Side-chain replacements in a minibinder for a Pseudomonas Arc-like protein

The starting design is a helical minibinder of 64 residues that lays its first and third helices against an Arc-like DNA binding domain-containing protein from Pseudomonas. All structures and binding outcomes here are computed, and none has been measured in the laboratory.

Target: MVPLLSIPPWSIIAAMSREDSQFKLRLPANLREQIEQAAKESKRSLNAEIVARLENSAQALLPADEVMPAKKAKEIASAARKNLAAEVRALVIDRLNEAIRQGASFVSVDLTVFPLMAHEDRASNEIADPIEAELISAGYSISWDGPGHMYISF

Starting design: DRKRREQSEKYLLFLRYKIKKRAGIDVDPKDFTPESLEELFRKGGMSEKQIADQLAIFRRHKAQ

Predicted starting complex, target first:
Amino acid sequence: MVPLLSIPPWSIIAAMSREDSQFKLRLPANLREQIEQAAKESKRSLNAEIVARLENSAQALLPADEVMPAKKAKEIASAARKNLAAEVRALVIDRLNEAIRQGASFVSVDLTVFPLMAHEDRASNEIADPIEAELISAGYSISWDGPGHMYISF
Amino acid sequence: DRKRREQSEKYLLFLRYKIKKRAGIDVDPKDFTPESLEELFRKGGMSEKQIADQLAIFRRHKAQ
């Protein structure tokens, strides 16, 4: 029987209750530190961060004909966009550094290698905002030929 | 030819988004001119070099 203070199943953020089963988990120190930093950036507890990541992984175990709740789909898509932003940043920096090593003062970065960057929707247009801001702050001149083509001059 | 038009339409929509985000102003792409874009880009915080580079790209799309 459910305790008087039970948490509804759909209340993920408040899912850490005394009714949930517990077990001890040993984590390598480097992994624990990485997850602690991610939890801080996500503004949630270490336990909530671990649970969210396990839920993302466990979704592959759902029957193929089940519809994912929109709130969970939004969380997964948000995490995927953060990962894409990191990949875009890495590619931009790699292409810029190569141009610098070759003595160039200009580089054209083709971001359409990432399918989402080939679209003009609001999410794709925002993926490169952090790296653009970093480059402008560092003194580079940025221009765009659509969301998938970044030009850097210096 | 059809692909060039589609690419230019995508580019103009991208400019609309950037201007709205950076300058807080939503302008229909049919009203874009080099003069109006220069003013909007400046309001959005672009340097003179950024403005010149971005206008060159805009003009390339209009010439097509």

Every residue numbered above 100 belongs to the target, and the others named belong to the binder. On binder helix 1, K18, K21 and R22 form salt bridges with an acidic patch, D129 and E132, while F14 rests against N125, W144, G146 and P147. Helix 3 follows the target's strands, where Q50 and Q54 hydrogen-bond to the backbone. Each variant is built on the best design so far, called the template, and compared with it.

1. Y17→Q + H61→S. Y17 lies against R122 and N125, and H61 hydrogen-bonds to D145. The prediction flags this pair as probably far looser than the template. No reliable binding pose emerges. Serine may be too short to reach D145, but the effects of the two replacements cannot be separated.

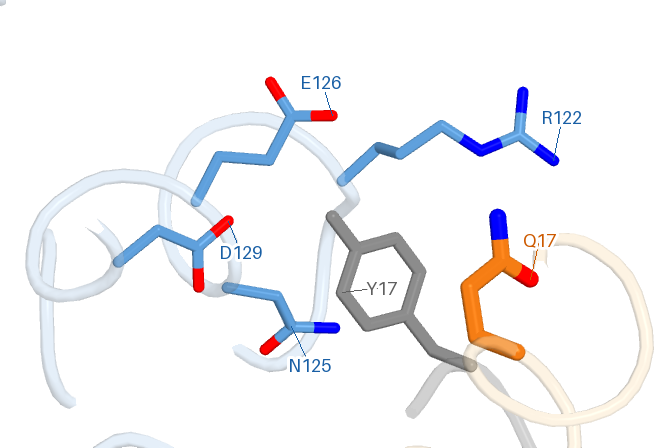
Y17→Q on the template's pose near R122, N125 and D129, with the old side chain gray, the new one orange and target residues blue. Here and below, any dashes link polar atoms that lie close in one sampled model; the text goes by what most predictions agree on, which may be fewer bonds.

2. K21→R + Q50→N + H61→R. K21 pairs with D129, Q50 touches S141 and bonds to the I142 backbone, and H61 bonds to D145. Modelled with the target, the variant is seemingly a weaker binder. Both arginines form salt bridges, and N50 keeps the backbone bond but leaves S141. That lost packing may contribute, although the contacts give no clear explanation.

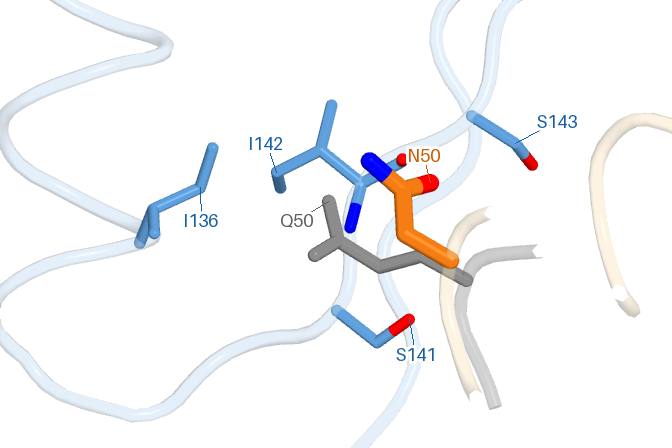
Q50→N beside target S141, I142 and S143.

3. Y11→H + I57→A. Both original residues press against D145, and I57 also meets Y151. In the computed complex, the variant binds much less favorably than the template. Its placement is uncertain. Alanine lacks most of isoleucine's nonpolar surface, so a gap beside Y151 is one plausible cause.

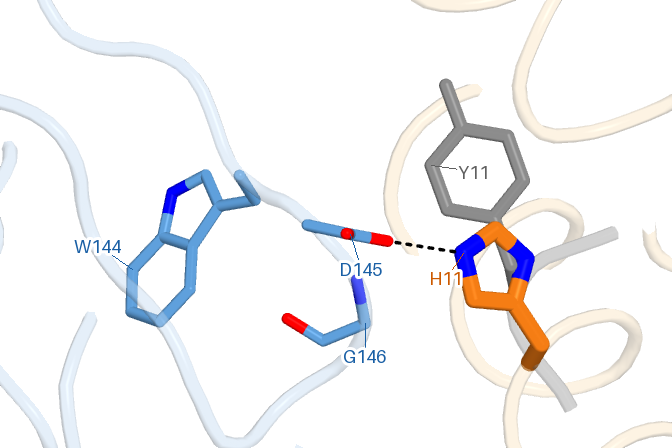
Y11→H beside target W144, D145 and G146.

4. K18→R + K21→R. K18 bridges to D129 and E132, and K21 to D129. Against the template, the pair is predicted to make a better binder. R18 pairs with E132 alone, while R21 keeps D129 and adds packing and a hydrogen bond at N125. Q50 gains a bond to E132, and Y17 leaves N125. Arginine preserves the positive charge and offers more hydrogen-bond donors, which probably suits this acidic patch. The variant becomes the template.

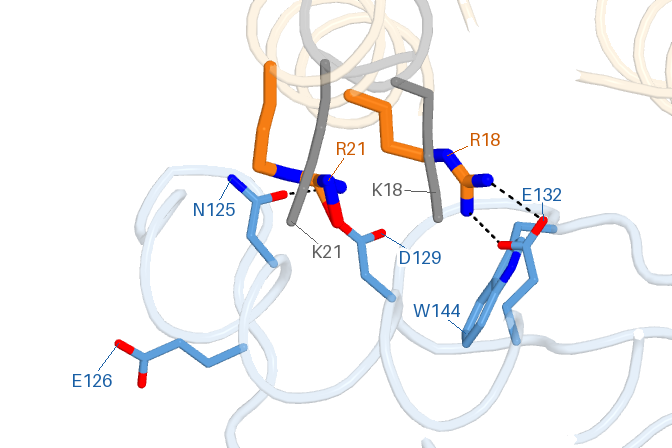
K18→R and K21→R facing target N125, D129 and E132.

5. R21→Q + H61→Y. R21 engages N125 and D129, and H61 bonds to D145. This combination is flagged as probably much looser in the model. Y61 still bonds to D145 and R18 now touches W144, but Q21 makes only a hydrogen bond to D129, and Q50 releases E132. The missing salt bridge at position 21 is a likely cost.

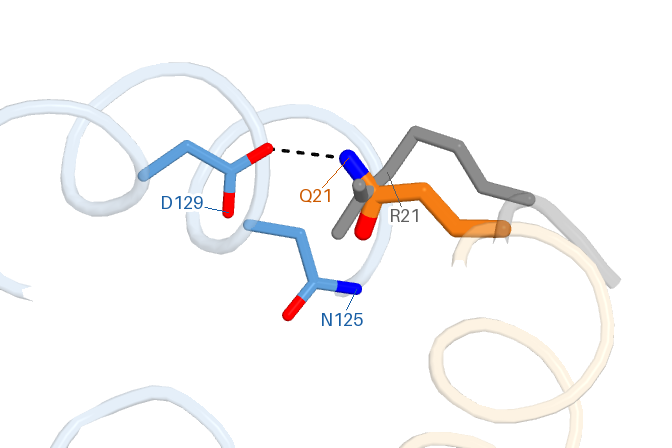
R21→Q beside target N125 and D129.

6. Y11→N + Q54→H. Y11 rests on D145, and Q54 bonds to the W144 backbone. The modelled variant appears to be a far weaker binder and finds no dependable pose. A backbone hydrogen bond requires precise geometry, which histidine's ring may fail to reproduce, although N11 could also be responsible.

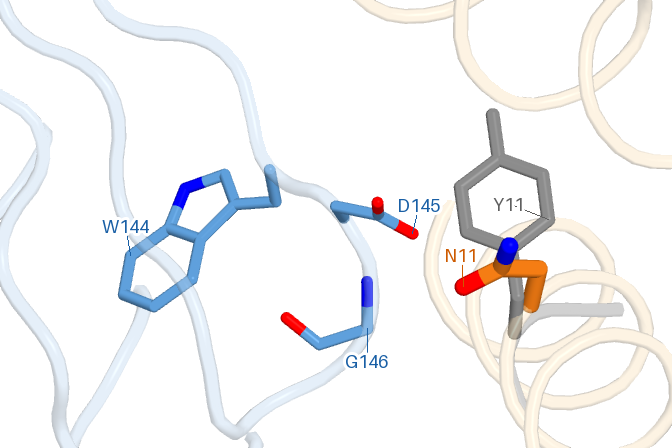
Y11→N on the template's pose near target W144 and D145.

7. R22→E + Q54→G. R22 pairs with both D129 and E132, while Q54 holds the W144 backbone. In the computed complex, binding is far less favorable, with no settled arrangement. Either replacement could account for this: glutamate brings negative charge to an acidic surface, and glycine removes the bonding side chain and tends to destabilize helices.

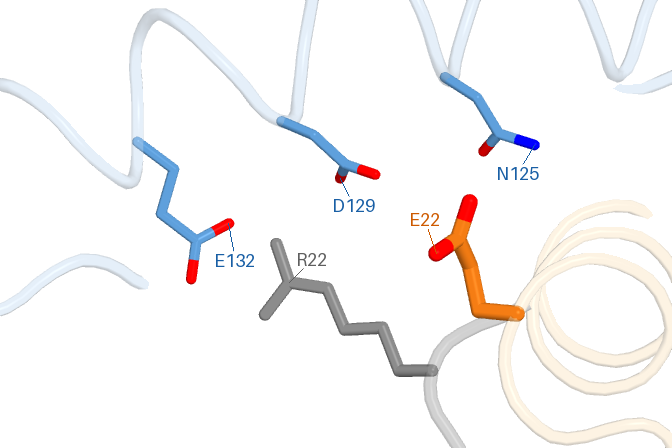
R22→E on the template's pose near target D129 and E132.

8. R18→E + R21→L + Q50→E. R18 and Q50 both engage E132, Q50 also bonds to the I142 backbone, and R21 holds N125 and D129. Against the template, these replacements are predicted to leave a much poorer binder. The model cannot place it confidently. Two positive charges disappear and two negative ones arrive near E132, probably turning attraction into repulsion.

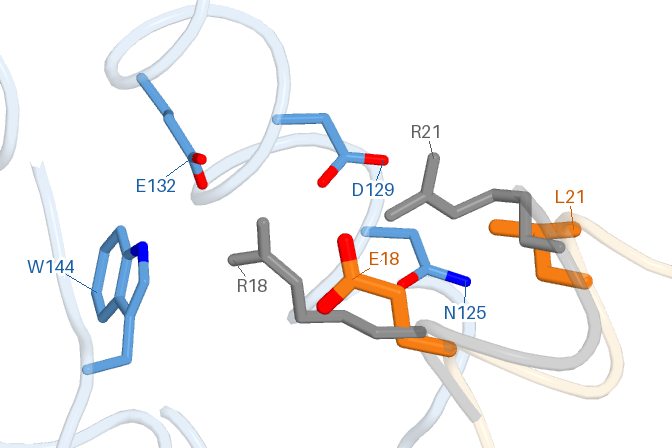
R18→E and R21→L on the template's pose near target D129 and E132.

9. R18→L + Q54→H. The original side chains supply a salt bridge to E132 and a bond to the W144 backbone. The prediction marks the variant as probably far looser, and its pose is unresolved. Leucine cannot pair with a carboxylate. H54 also appears in variant 6, which casts suspicion on it without isolating its effect.

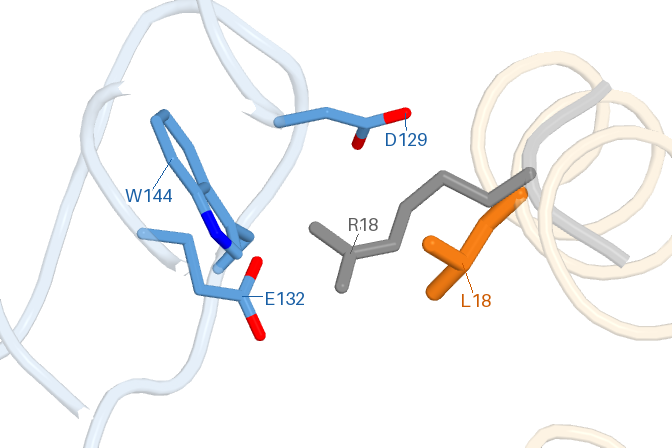
R18→L on the template's pose near target E132 and W144.

10. K10→R + Q54→Y. K10 only grazes A118, whereas Q54 bonds to the W144 backbone. Modelled with the target, this is seemingly a much weaker binder, without a trustworthy pose. Tyrosine may be too bulky to sit against the strand as glutamine does, but R10 cannot be excluded.

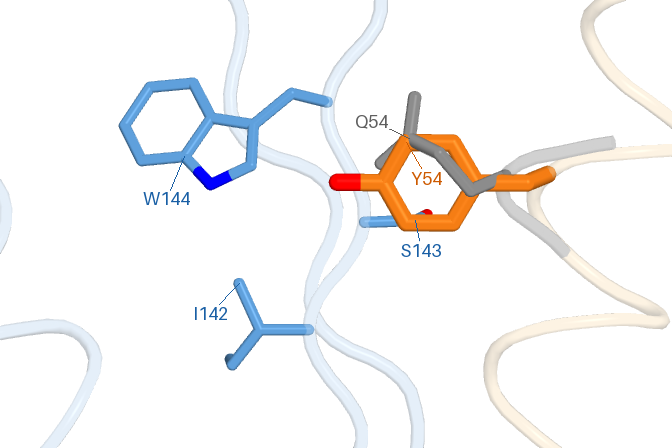
Q54→Y beside target I142, S143 and W144.

11. K10→R + Y17→F. K10 brushes A118, and in this template Y17 leans on D121. In the computed complex, the variant binds far less favorably. F17 still meets D121, R10 lightly touches M117 and P147, and Q50 loses its bond to E132. These small shifts do not readily explain so large a decline.

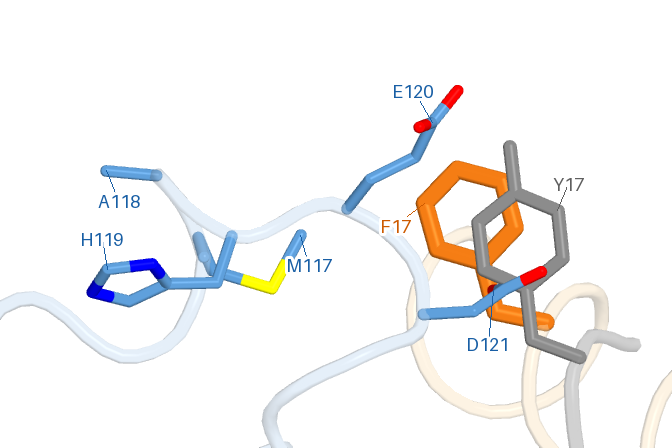
Y17→F beside the target segment from M117 to D121.

12. S8→T + Y11→S. S8 has no lasting target contact, and Y11 rests on D145. Against the template, the pair is predicted to give a better binder. T8 stays clear of the target, while S11 both touches and hydrogen-bonds to D145, and H61 gains packing there. A small hydroxyl side chain plausibly fits this carboxylate better than a large ring, although T8 may contribute indirectly. Both replacements enter the template.

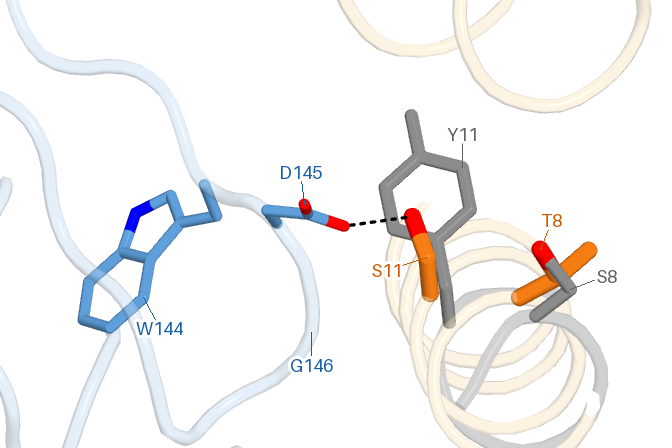
Y11→S and S8→T, with target W144, D145 and G146.

13. Y17→E + R42→K + Q50→M. Y17 now lies against E120, R42 on helix 2 makes no steady contact, and Q50 bonds to E132 and the I142 backbone. The prediction rates the variant as probably indistinguishable from the template. E17 meets R122 and N125, and K42 remains free of the target. M50 exchanges hydrogen bonds for packing on I136, S141 and I142, perhaps an even trade. The template stands.

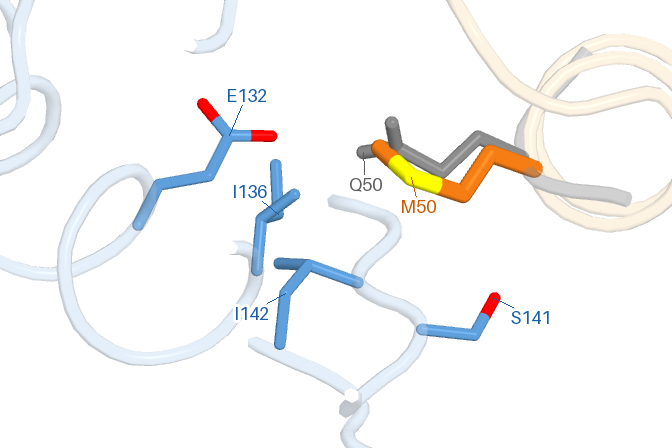
Q50→M near target I136, S141 and I142, with the old binder laid onto the new pose.

14. F14→L + D53→S. F14 nestles among N125, W144, G146 and P147, while D53 only skims S141, S143 and S153. The modelled variant is seemingly a far weaker binder, with no convincing pose. Leucine probably cannot cover the surface that the flat aromatic ring does. D53's slight contacts make it the less likely cause.

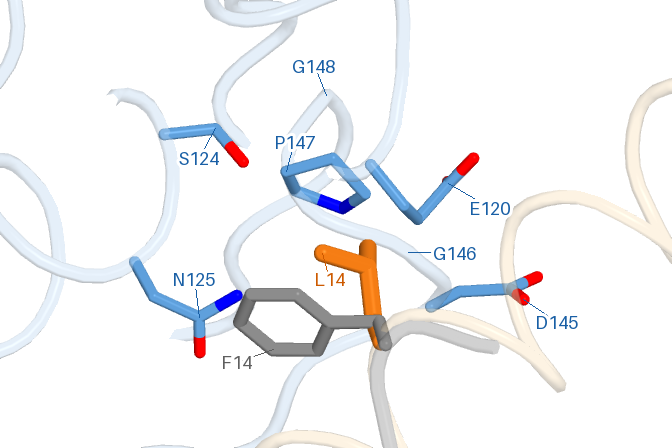
F14→L on the template's pose near target N125, G146 and P147.

15. Y17→E + Q50→M. Y17 again starts against E120, and Q50 bonded to E132 and I142. In the computed complex, the variant binds about as favorably as the template, which is retained. E17 touches N125, and M50 covers I136, S141 and I142. The resemblance to variant 13 suggests that R42→K matters little.

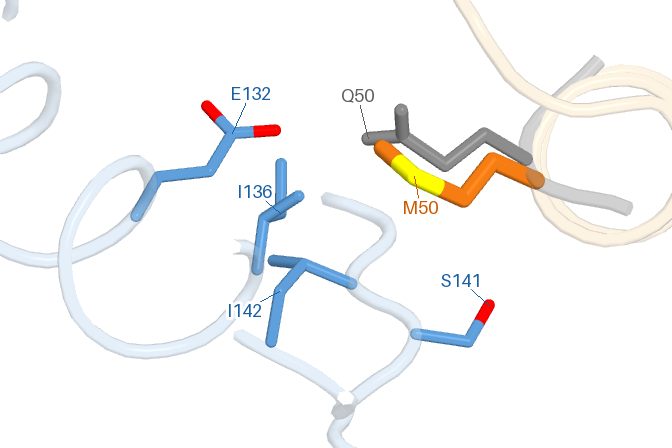
Q50→M beside target E132, I136, S141 and I142.

16. Y17→E + F41→M + Q50→M. The same pair, replacing contacts with E120, E132 and I142, is joined by a change at F41, a helix 2 residue with no persistent target contact. Against the template, the three are predicted to make a better binder. M50 packs as in variant 15, and E17 touches N125 and E120 despite sharing the latter's charge. K10 settles on A118 and F14 reaches E120, while R22 loses D129. Only F41→M distinguishes this from variant 15. Since M41 also stays off the target, it may act by adjusting how the binder's helices pack. All three are carried forward.

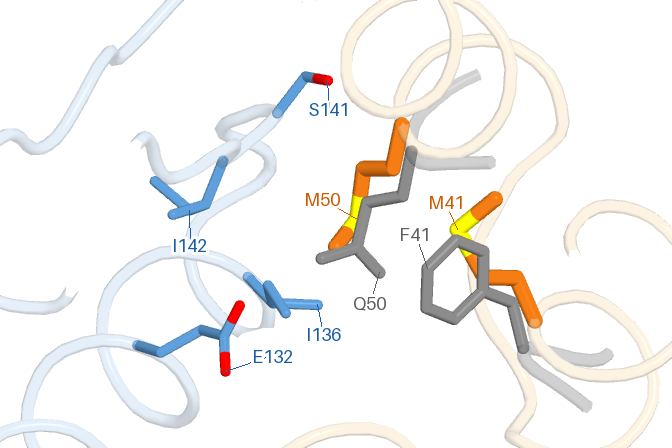
Q50→M and F41→M, with target I136, S141 and I142.

17. R18→Q + M50→F. R18 bridges to D129 and E132, and M50 lies across I136, S141 and I142. The model flags the pair as probably much looser and yields no reliable pose. Glutamine gives up the charge, and a rigid phenyl ring may fit less easily than flexible methionine.

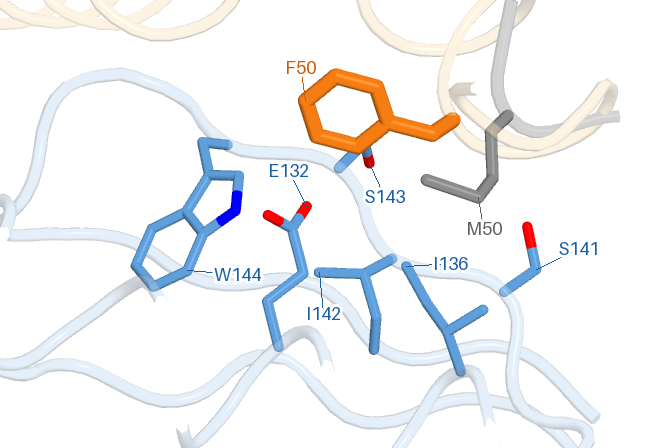
M50→F on the template's pose near target I136 and I142.

18. M50→S + I57→R. M50 covers I136, S141 and I142, and I57 meets D145 and Y151. Modelled with the target, the variant appears to bind far more weakly. R57 pairs with D145 and bonds to the W144 backbone but leaves Y151, and S50 only grazes I142 and S143. Helix 1 gains contacts at D145, G146 and D129 while losing those of K10 with A118 and F14 with E120. The new polar bonds apparently fail to repay the lost packing.

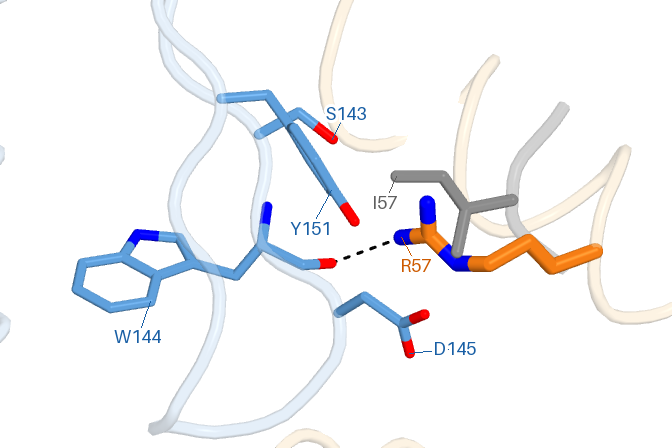
I57→R beside target W144, D145 and Y151.

The best design overall is variant 16, which carries S8→T + Y11→S + Y17→E + K18→R + K21→R + F41→M + Q50→M. It has a confidently modelled interface and is predicted to bind far better than the starting design.

Final design: DRKRREQTEKSLLFLRERIKRRAGIDVDPKDFTPESLEELMRKGGMSEKMIADQLAIFRRHKAQ

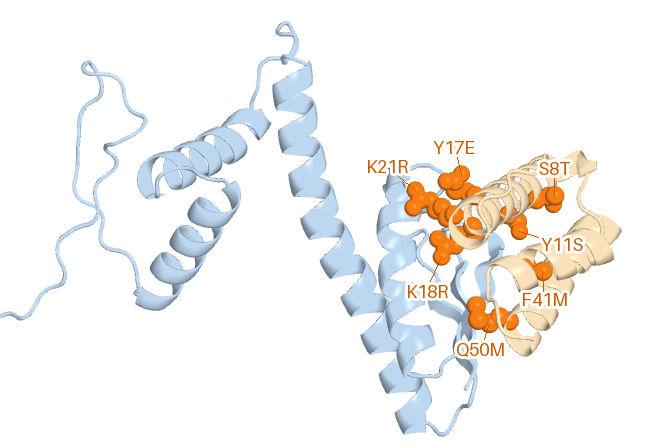
The final complex, with the target pale blue, the binder pale orange and side chains that differ from the start as orange spheres.

The predictions favor positive side chains at binder positions 18, 21 and 22, preferably arginine, facing target D129 and E132. They also favor phenylalanine at 14 against W144, G146 and P147, glutamine at 54 for the W144 backbone, and isoleucine at 57 beside Y151. Around D145, the preferred combination is a small serine at 11 and histidine at 61. Position 50 accepts either glutamine for hydrogen bonding or methionine for packing on I136 and I142. Position 17 tolerates glutamate, and in that setting methionine at 41 helps from outside the interface.

The predictions disfavor neutralizing or reversing the charges opposite the acidic patch, replacing Q54, and giving up nonpolar packing at 14 or 57. Because every variant combines replacements, most of these preferences remain inferences about individual positions.